Client: The target is a cysteine-rich secretory protein family protein from Fibrobacter, possibly just one domain of it.

Target sequence: MEPLTLAPEEKQTCTDKQAGDDLAENKAHGHFGACGEGAQNSGPNFNTSWRKTAIEVSDAYLKMMWEDEKALVTSGERDPNKDEDYSYIGHYLNMKGNYKTVACGITLSEDGKKGWFNVNFFRK

Starting nanobody, numbered sequentially: EVQLVESGGGLVQAGESLRLSCAASGSSGYLFGMGWYRQPPGKQREGVAAILGLRSLDYAESVKGRFAISKANAKNTVYLQMNSLRPEDTAVYYCKVQNEVGEYWGQGTQVTVSS

Backbone model:
Amino acid sequence: MEPLTLAPEEKQTCTDKQAGDDLAENKAHGHFGACGEGAQNSGPNFNTSWRKTAIEVSDAYLKMMWEDEKALVTSGERDPNKDEDYSYIGHYLNMKGNYKTVACGITLSEDGKKGWFNVNFFRK
Amino acid sequence: EVQLVESGGGLVQAGESLRLSCAASGSSGYLFGMGWYRQPPGKQREGVAAILGLRSLDYAESVKGRFAISKANAKNTVYLQMNSLRPEDTAVYYCKVQNEVGEYWGQGTQVTVSS
């Protein structure tokens, strides 16, 4: 299994902007494909009352998307081969999939009270 | 669409406990974010407690050690155990849930703590 590596800086910048566009429209995946990504995980409308730095936000979401959703699969509660389970483990499946690079993007609202987190996956 | 039903509010004396619950229903997918917010009289709404995923818990400083958030994943239900209540905990308490698509809010339940 090949590990994901960071996408080039232009993809990182695009992913940040995309998160801002999604936040402004309040529409998850609302600009899917804008950075050339093949898949996307989102943390829409996160609250800044507890997590105020990009590192804190990304760590919390990536742990949820990978560790927690992996646990649903390994326990047998969700089956990665069943389409109806995708909404519960899809973040994990995207992270486990055949992508080569990844970019994370974060944008805060103007008042700083909420934000948007996107993870874009690229095949190149 | 997600619909939220809050319950458990009421009038209690300082030092007593209440347990709030919020059940999510409807077509929702994975509700990976669940939490409680409150709006005290004449003040802005503020965060109280939240869960992200299965076990990432957050609390407002003013409620740490007194309030405990938990959830029943099989029921899409989030709970707030509120112990050692104080008059300043008086507020309308709202639940919020979050999935990949968006966030959804309950209509609120009143908690009043008399001195």

Consultant: Every structure and outcome here is computed, not measured, with each effect judged by comparing predicted interfaces.

Client: The first round tries Y30L/R55Y/S56Y/Q98L on the binder. What happens?

Consultant: Binder Tyr30 rests against target Glu69 and Tyr88, Arg55 pairs with target Asp68, Ser56 hydrogen-bonds to target Arg51, and Gln98 to target Tyr61 and the Pro44 backbone. Predicted binding is greatly reduced, with no dependable placement. Removing several polar links together may be responsible.

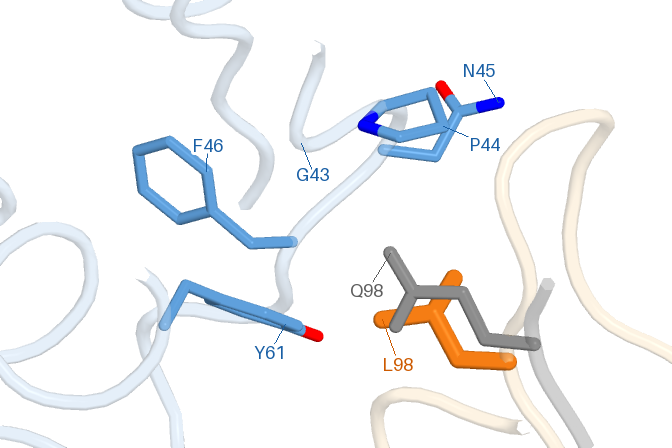
Q98L near target Pro44 and Tyr61, with the old side chain gray, the new one orange and target residues blue. In every panel, a dashed line is a polar contact in that particular model; the description keeps to bonds found in a majority of the models.

Client: What about G29V/F32N?

Consultant: In CDR1, Gly29 grazes target Ser87 and Tyr88, while Phe32 lies against target Met64 and His91. The pair is expected to hurt. Docking becomes uncertain, perhaps because asparagine cannot replace the ring's broad surface.

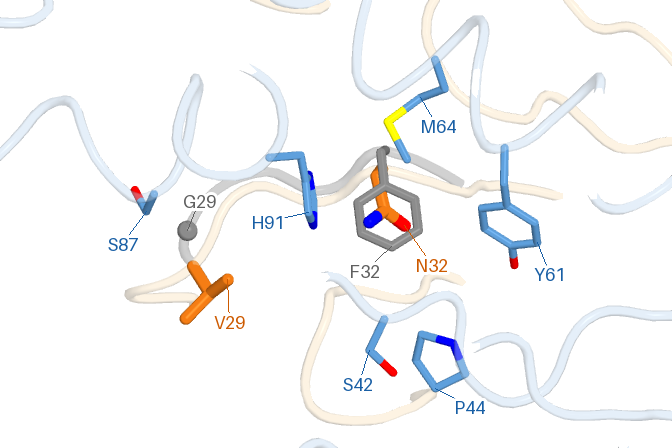
G29V/F32N near target Met64, Ser87 and His91.

Client: And D58Y/V101Y?

Consultant: Binder Asp58 touches target Trp50 and forms a salt bridge with Arg51; binder Val101 skims target Ala28 and Pro44. Predicted affinity decreases sharply. No reliable complex emerges, and the lost charge pair is one suspect.

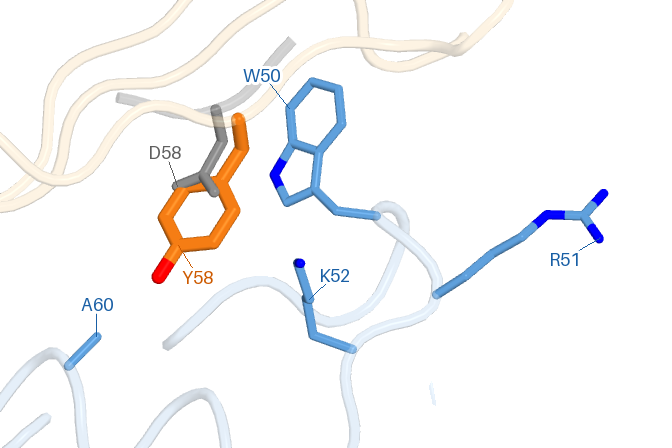
D58Y beside target Trp50 and Arg51.

Client: How does G29N/E103N fare?

Consultant: Binder Gly29 sits at the interface's edge, and Glu103 in CDR3 leans on target Asn45. This is predicted to weaken binding. The placement is unclear, and such modest contacts do not explain the loss.

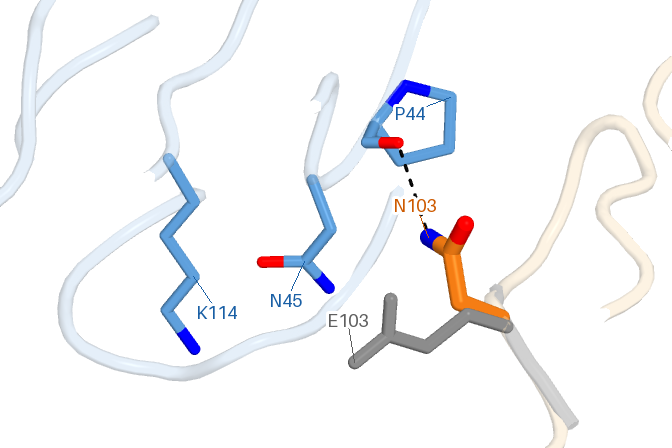
E103N near target Pro44 and Asn45.

Client: Next is G29E/Y30N/F32Y/E103S.

Consultant: Besides binder Gly29 and Glu103, this changes the CDR1 rings that meet target Tyr88, Met64 and His91. It is expected to hurt badly. The binder finds no settled position, possibly for want of Tyr30's ring, though no substitution is isolated.

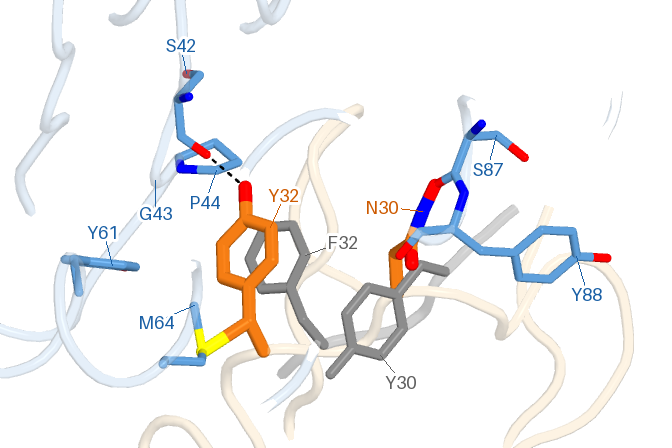
Y30N/F32Y near target Met64 and Tyr88.

Client: What does L54W/R55Y do?

Consultant: Both CDR2 residues engage target Asp68, Leu54 through packing and a backbone hydrogen bond, Arg55 through charge. Predicted binding is much reduced, and the docking is unreliable. Adjacent bulky aromatics may suit this charged helix poorly.

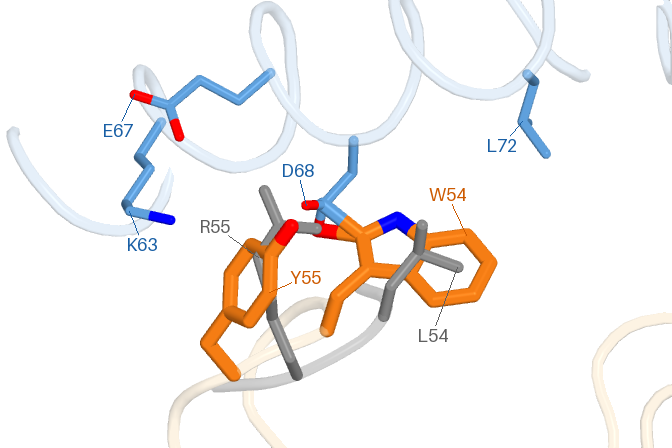
L54W/R55Y near target Lys63, Glu67 and Asp68.

Client: And R55D/S56T/E100D/V101Y?

Consultant: Binder Arg55 and Ser56 hold target Asp68 and Arg51, respectively. Binder Glu100 hydrogen-bonds to target His29, His91 and the Ser42 backbone, while Val101 makes only glancing contact. Predicted affinity increases, making this the reference.

Asp55 now pairs with target Lys63, despite the like-charged Asp68 nearby, and Thr56 merely brushes target Arg51 and Lys63. Asp100 keeps its bonds to the histidines, and Tyr101 rests on target His29. The new charge pair and ring contact may contribute, but the credit belongs to the set.

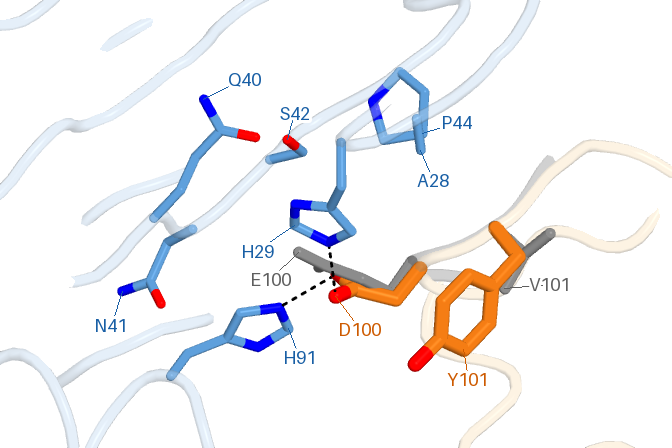
E100D/V101Y near target His29, Ser42 and His91.

Client: From that reference, what about G29F/D100S?

Consultant: Binder Gly29 grazes target Ser87, and Asp100 bonds to target His29 and His91. The pair is predicted to weaken binding greatly. No trustworthy arrangement appears; serine may be too short and lack the charge to hold those histidines.

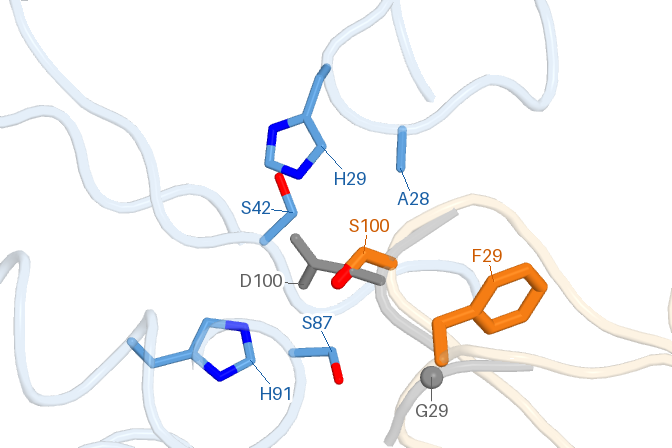
G29F/D100S near target His29, Ser87 and His91.

Client: Then G29D/G53E/D100E/Y101W?

Consultant: Binder Gly29 skims target Ser87, Gly53 skims target Met64 and Asp68, and Asp100 and Tyr101 both meet target His29. Predicted affinity decreases steeply, leaving the placement uncertain. Glutamate at 100 is compatible with the starting complex, so a likelier problem may be Glu53 approaching the target's acidic Asp68.

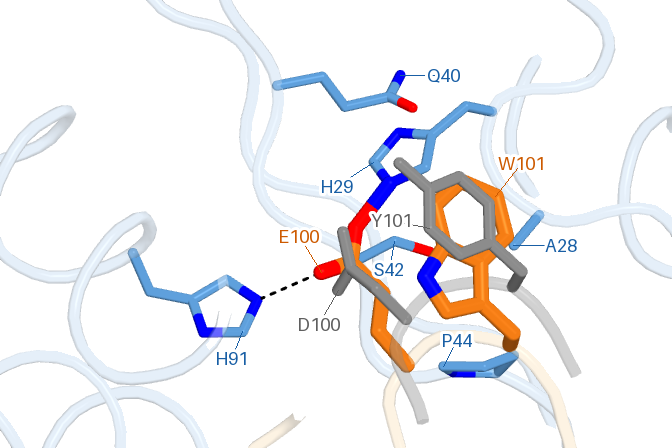
D100E/Y101W near target His29 and His91.

Client: How about G29L/Y59K?

Consultant: Binder Gly29 and Tyr59 only brush target Ser87 and Trp50, respectively. The change is expected to hurt severely, with no convincing complex. These light contacts don't explain that, although CDR1 might need glycine's flexibility.

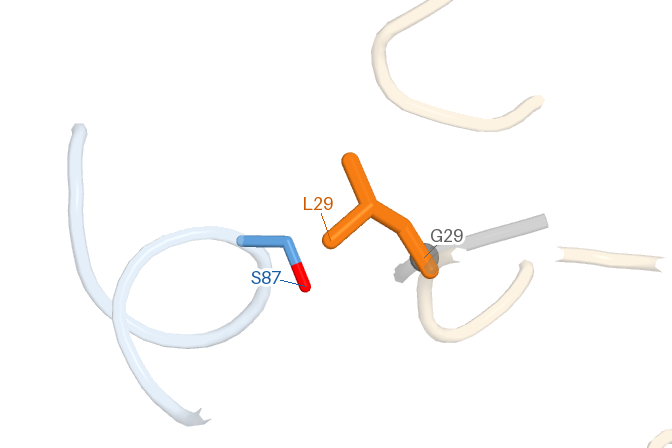
G29L near target Ser87, laid onto the earlier design's pose.

Client: What follows from G53L/L54H/D58W/Q98V?

Consultant: Binder Gly53 and Leu54 face target Asp68, Asp58 meets target Trp50 and Arg51, and Gln98 bonds to the target's Pro44 backbone. Predicted binding is heavily reduced. The docking is unresolved, plausibly through crowding near the helix and lost polar links.

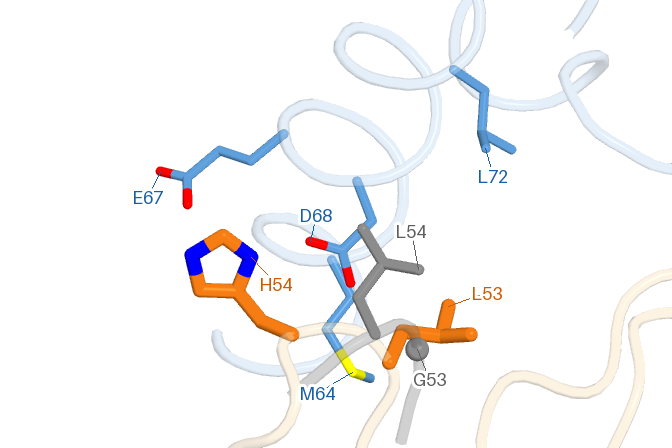
G53L/L54H near target Met64 and Asp68.

Client: And S28D/G29L/F32Y/D100E?

Consultant: Binder Ser28 has no lasting contact, Gly29 grazes target Ser87, Phe32 covers target Met64 and His91, and Asp100 holds the target histidines. The set is predicted to weaken binding greatly, without a dependable placement. Replacing Gly29 recurs among the losses, but never alone.

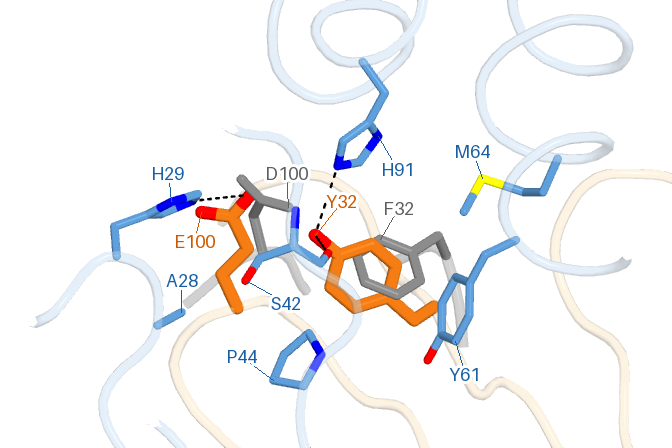
F32Y/D100E near target His29, Met64 and His91.

Client: What about L52K/L54H/D55E/E103D?

Consultant: Binder Leu52 nestles against target Ala60, Tyr61 and Met64. Leu54, Asp55 and Glu103 meet target Asp68, Lys63 and Asn45, respectively. Predicted affinity decreases markedly. No clear complex forms, perhaps because lysine brings charge into a hydrophobic patch.

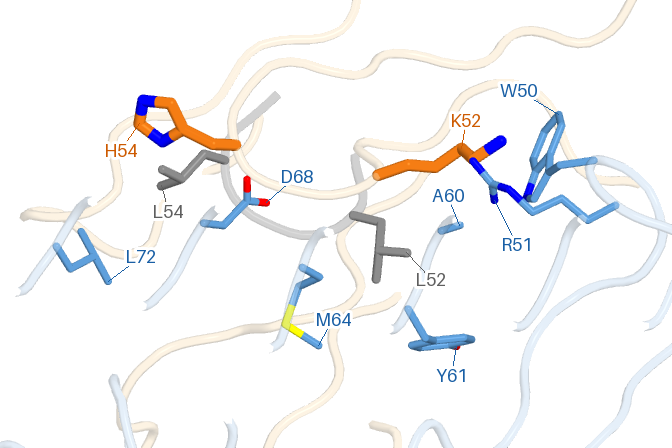
L52K/L54H near target Tyr61, Met64 and Asp68, laid onto the earlier design's pose.

Client: Next comes F32Y/L54R.

Consultant: Binder Phe32 lies on target Met64 and His91, and Leu54 contacts target Asp68. Predicted binding is improved, and this becomes the reference.

Tyr32 preserves the ring's contacts. Arg54 keeps the packing and backbone bond and adds a salt bridge to Asp68, which plausibly outweighs having target Lys63 nearby. Binder Asp100 and Tyr101 stop packing against target His29, as does Glu103 against target Asn45. Neither substitution is isolated, but the earlier losses involving F32Y probably owe more to its companions.

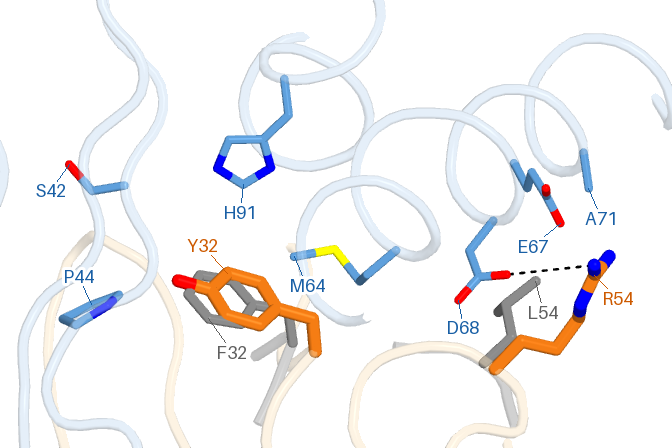
F32Y/L54R near target Met64, Asp68 and His91.

Client: What does S28D/Y101L do to that reference?

Consultant: Binder Ser28 makes no steady contact, and Tyr101 now rests on target Ser87. The pair is expected to hurt. Asp28 gains a backbone hydrogen bond to Ser87, binder Tyr32 bonds to the target's Ser42 backbone, and Glu103 regains target Asn45. Leu101, however, only skims target Ala28, so losing the ring may outweigh those gains.

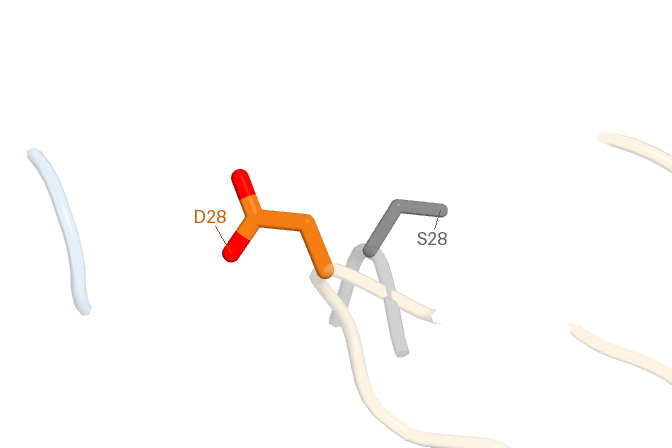
S28D, with no target residue close enough to draw.

Client: And G53L/D58Q?

Consultant: Binder Gly53 brushes target Met64 and Asp68, while Asp58 pairs with target Arg51. Predicted binding is drastically reduced, and the placement is doubtful. Leucine may crowd the helix, and neutral glutamine cannot keep the salt bridge.

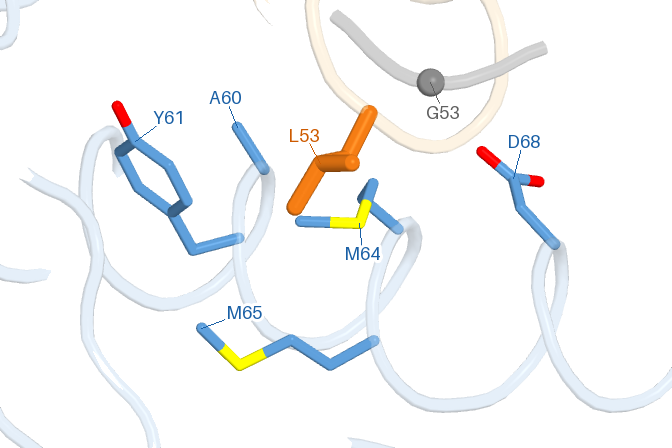
G53L near target Met64 and Asp68, laid onto the earlier design's pose.

Client: How does L52G/D100K fare?

Consultant: Binder Leu52 covers the target's Ala60, Tyr61 and Met64 patch, and Asp100 bonds to target His29 and His91. Predicted affinity decreases greatly, with no reliable docking. Stripping the hydrophobic contact and reversing the charge could both matter.

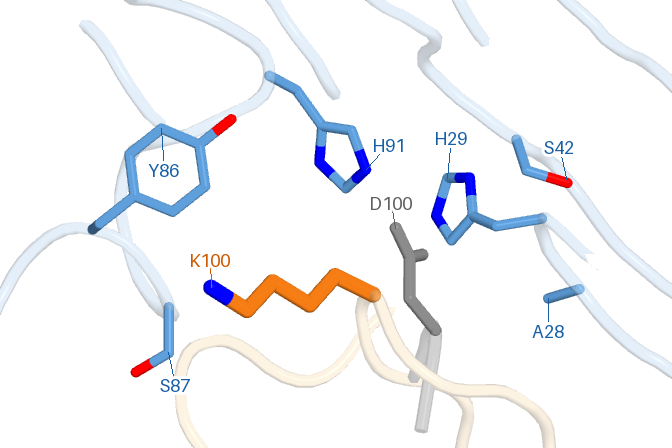
D100K near target His29 and His91.

Client: What about L52G/Y101R?

Consultant: Binder Leu52 sits on that same patch, and Tyr101 on target Ser87. This is expected to hurt substantially. The complex is again uncertain; the shared L52G suggests that the leucine matters, without proving it.

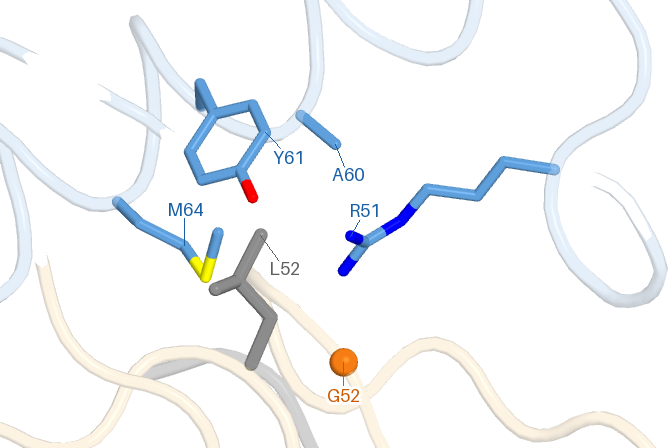
L52G near target Ala60, Tyr61 and Met64.

Client: And G33V/L57T?

Consultant: Neither binder Gly33 in CDR1 nor Leu57 in CDR2 steadily touches the target. The pair is predicted to strengthen binding and becomes the reference. The new residues make no steady contact either, though binder Asp100 again packs against target His29. Direct contacts don't explain the gain; a change in loop shape might.

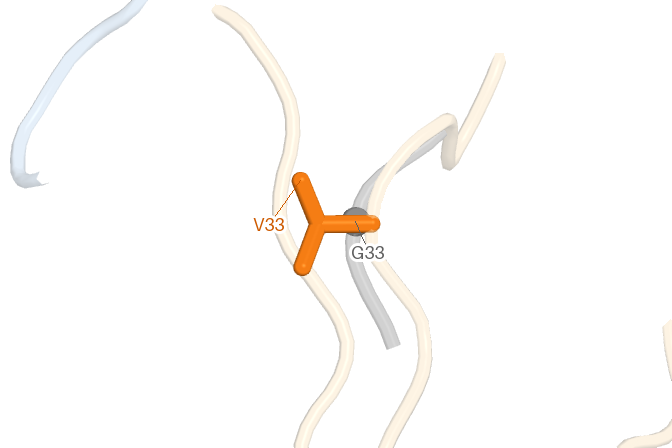
G33V, with no target residue close enough to draw.

Client: Which design is best overall?

Consultant: That one, carrying F32Y/G33V/L54R/R55D/S56T/L57T/E100D/V101Y. Its predicted binding is greatly improved over the start, though confidence in the interface is only moderate.

Final sequence: EVQLVESGGGLVQAGESLRLSCAASGSSGYLYVMGWYRQPPGKQREGVAAILGRDTTDYAESVKGRFAISKANAKNTVYLQMNSLRPEDTAVYYCKVQNDYGEYWGQGTQVTVSS

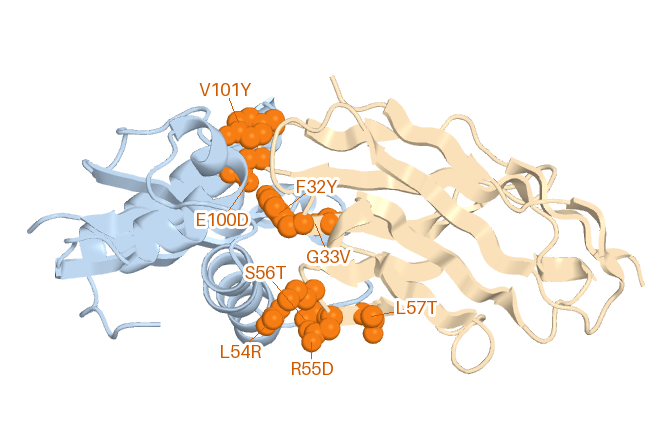
The final complex, with the target pale blue, the binder pale orange and side chains that differ from the start as orange spheres.

Client: So what does this target want from a binder?

Consultant: The predictions favor hydrophobic contact surrounded by matched charges. Binder Leu52 covers target Ala60, Tyr61 and Met64, and Ala50 meets target Trp50. Aromatic rings suit binder position 30, against target Glu69, Leu72 and Tyr88; position 32, against target Met64 and His91; and position 101, against target Ser87.

Around these, the favored pairs are binder Arg54 with target Asp68, binder Asp55 with target Lys63, and binder Asp58 with target Arg51. An acidic side chain at binder position 100 holds target His29 and His91, while binder Gln98 and Glu103 hydrogen-bond to the target's Pro44 backbone and Asn45.

The predictions argue against replacing binder Gly29 or Gly53, stripping the rings, putting glycine or lysine at 52, or removing the acids at 58 and 100. Every substitution comes in combination, so these preferences remain inferences.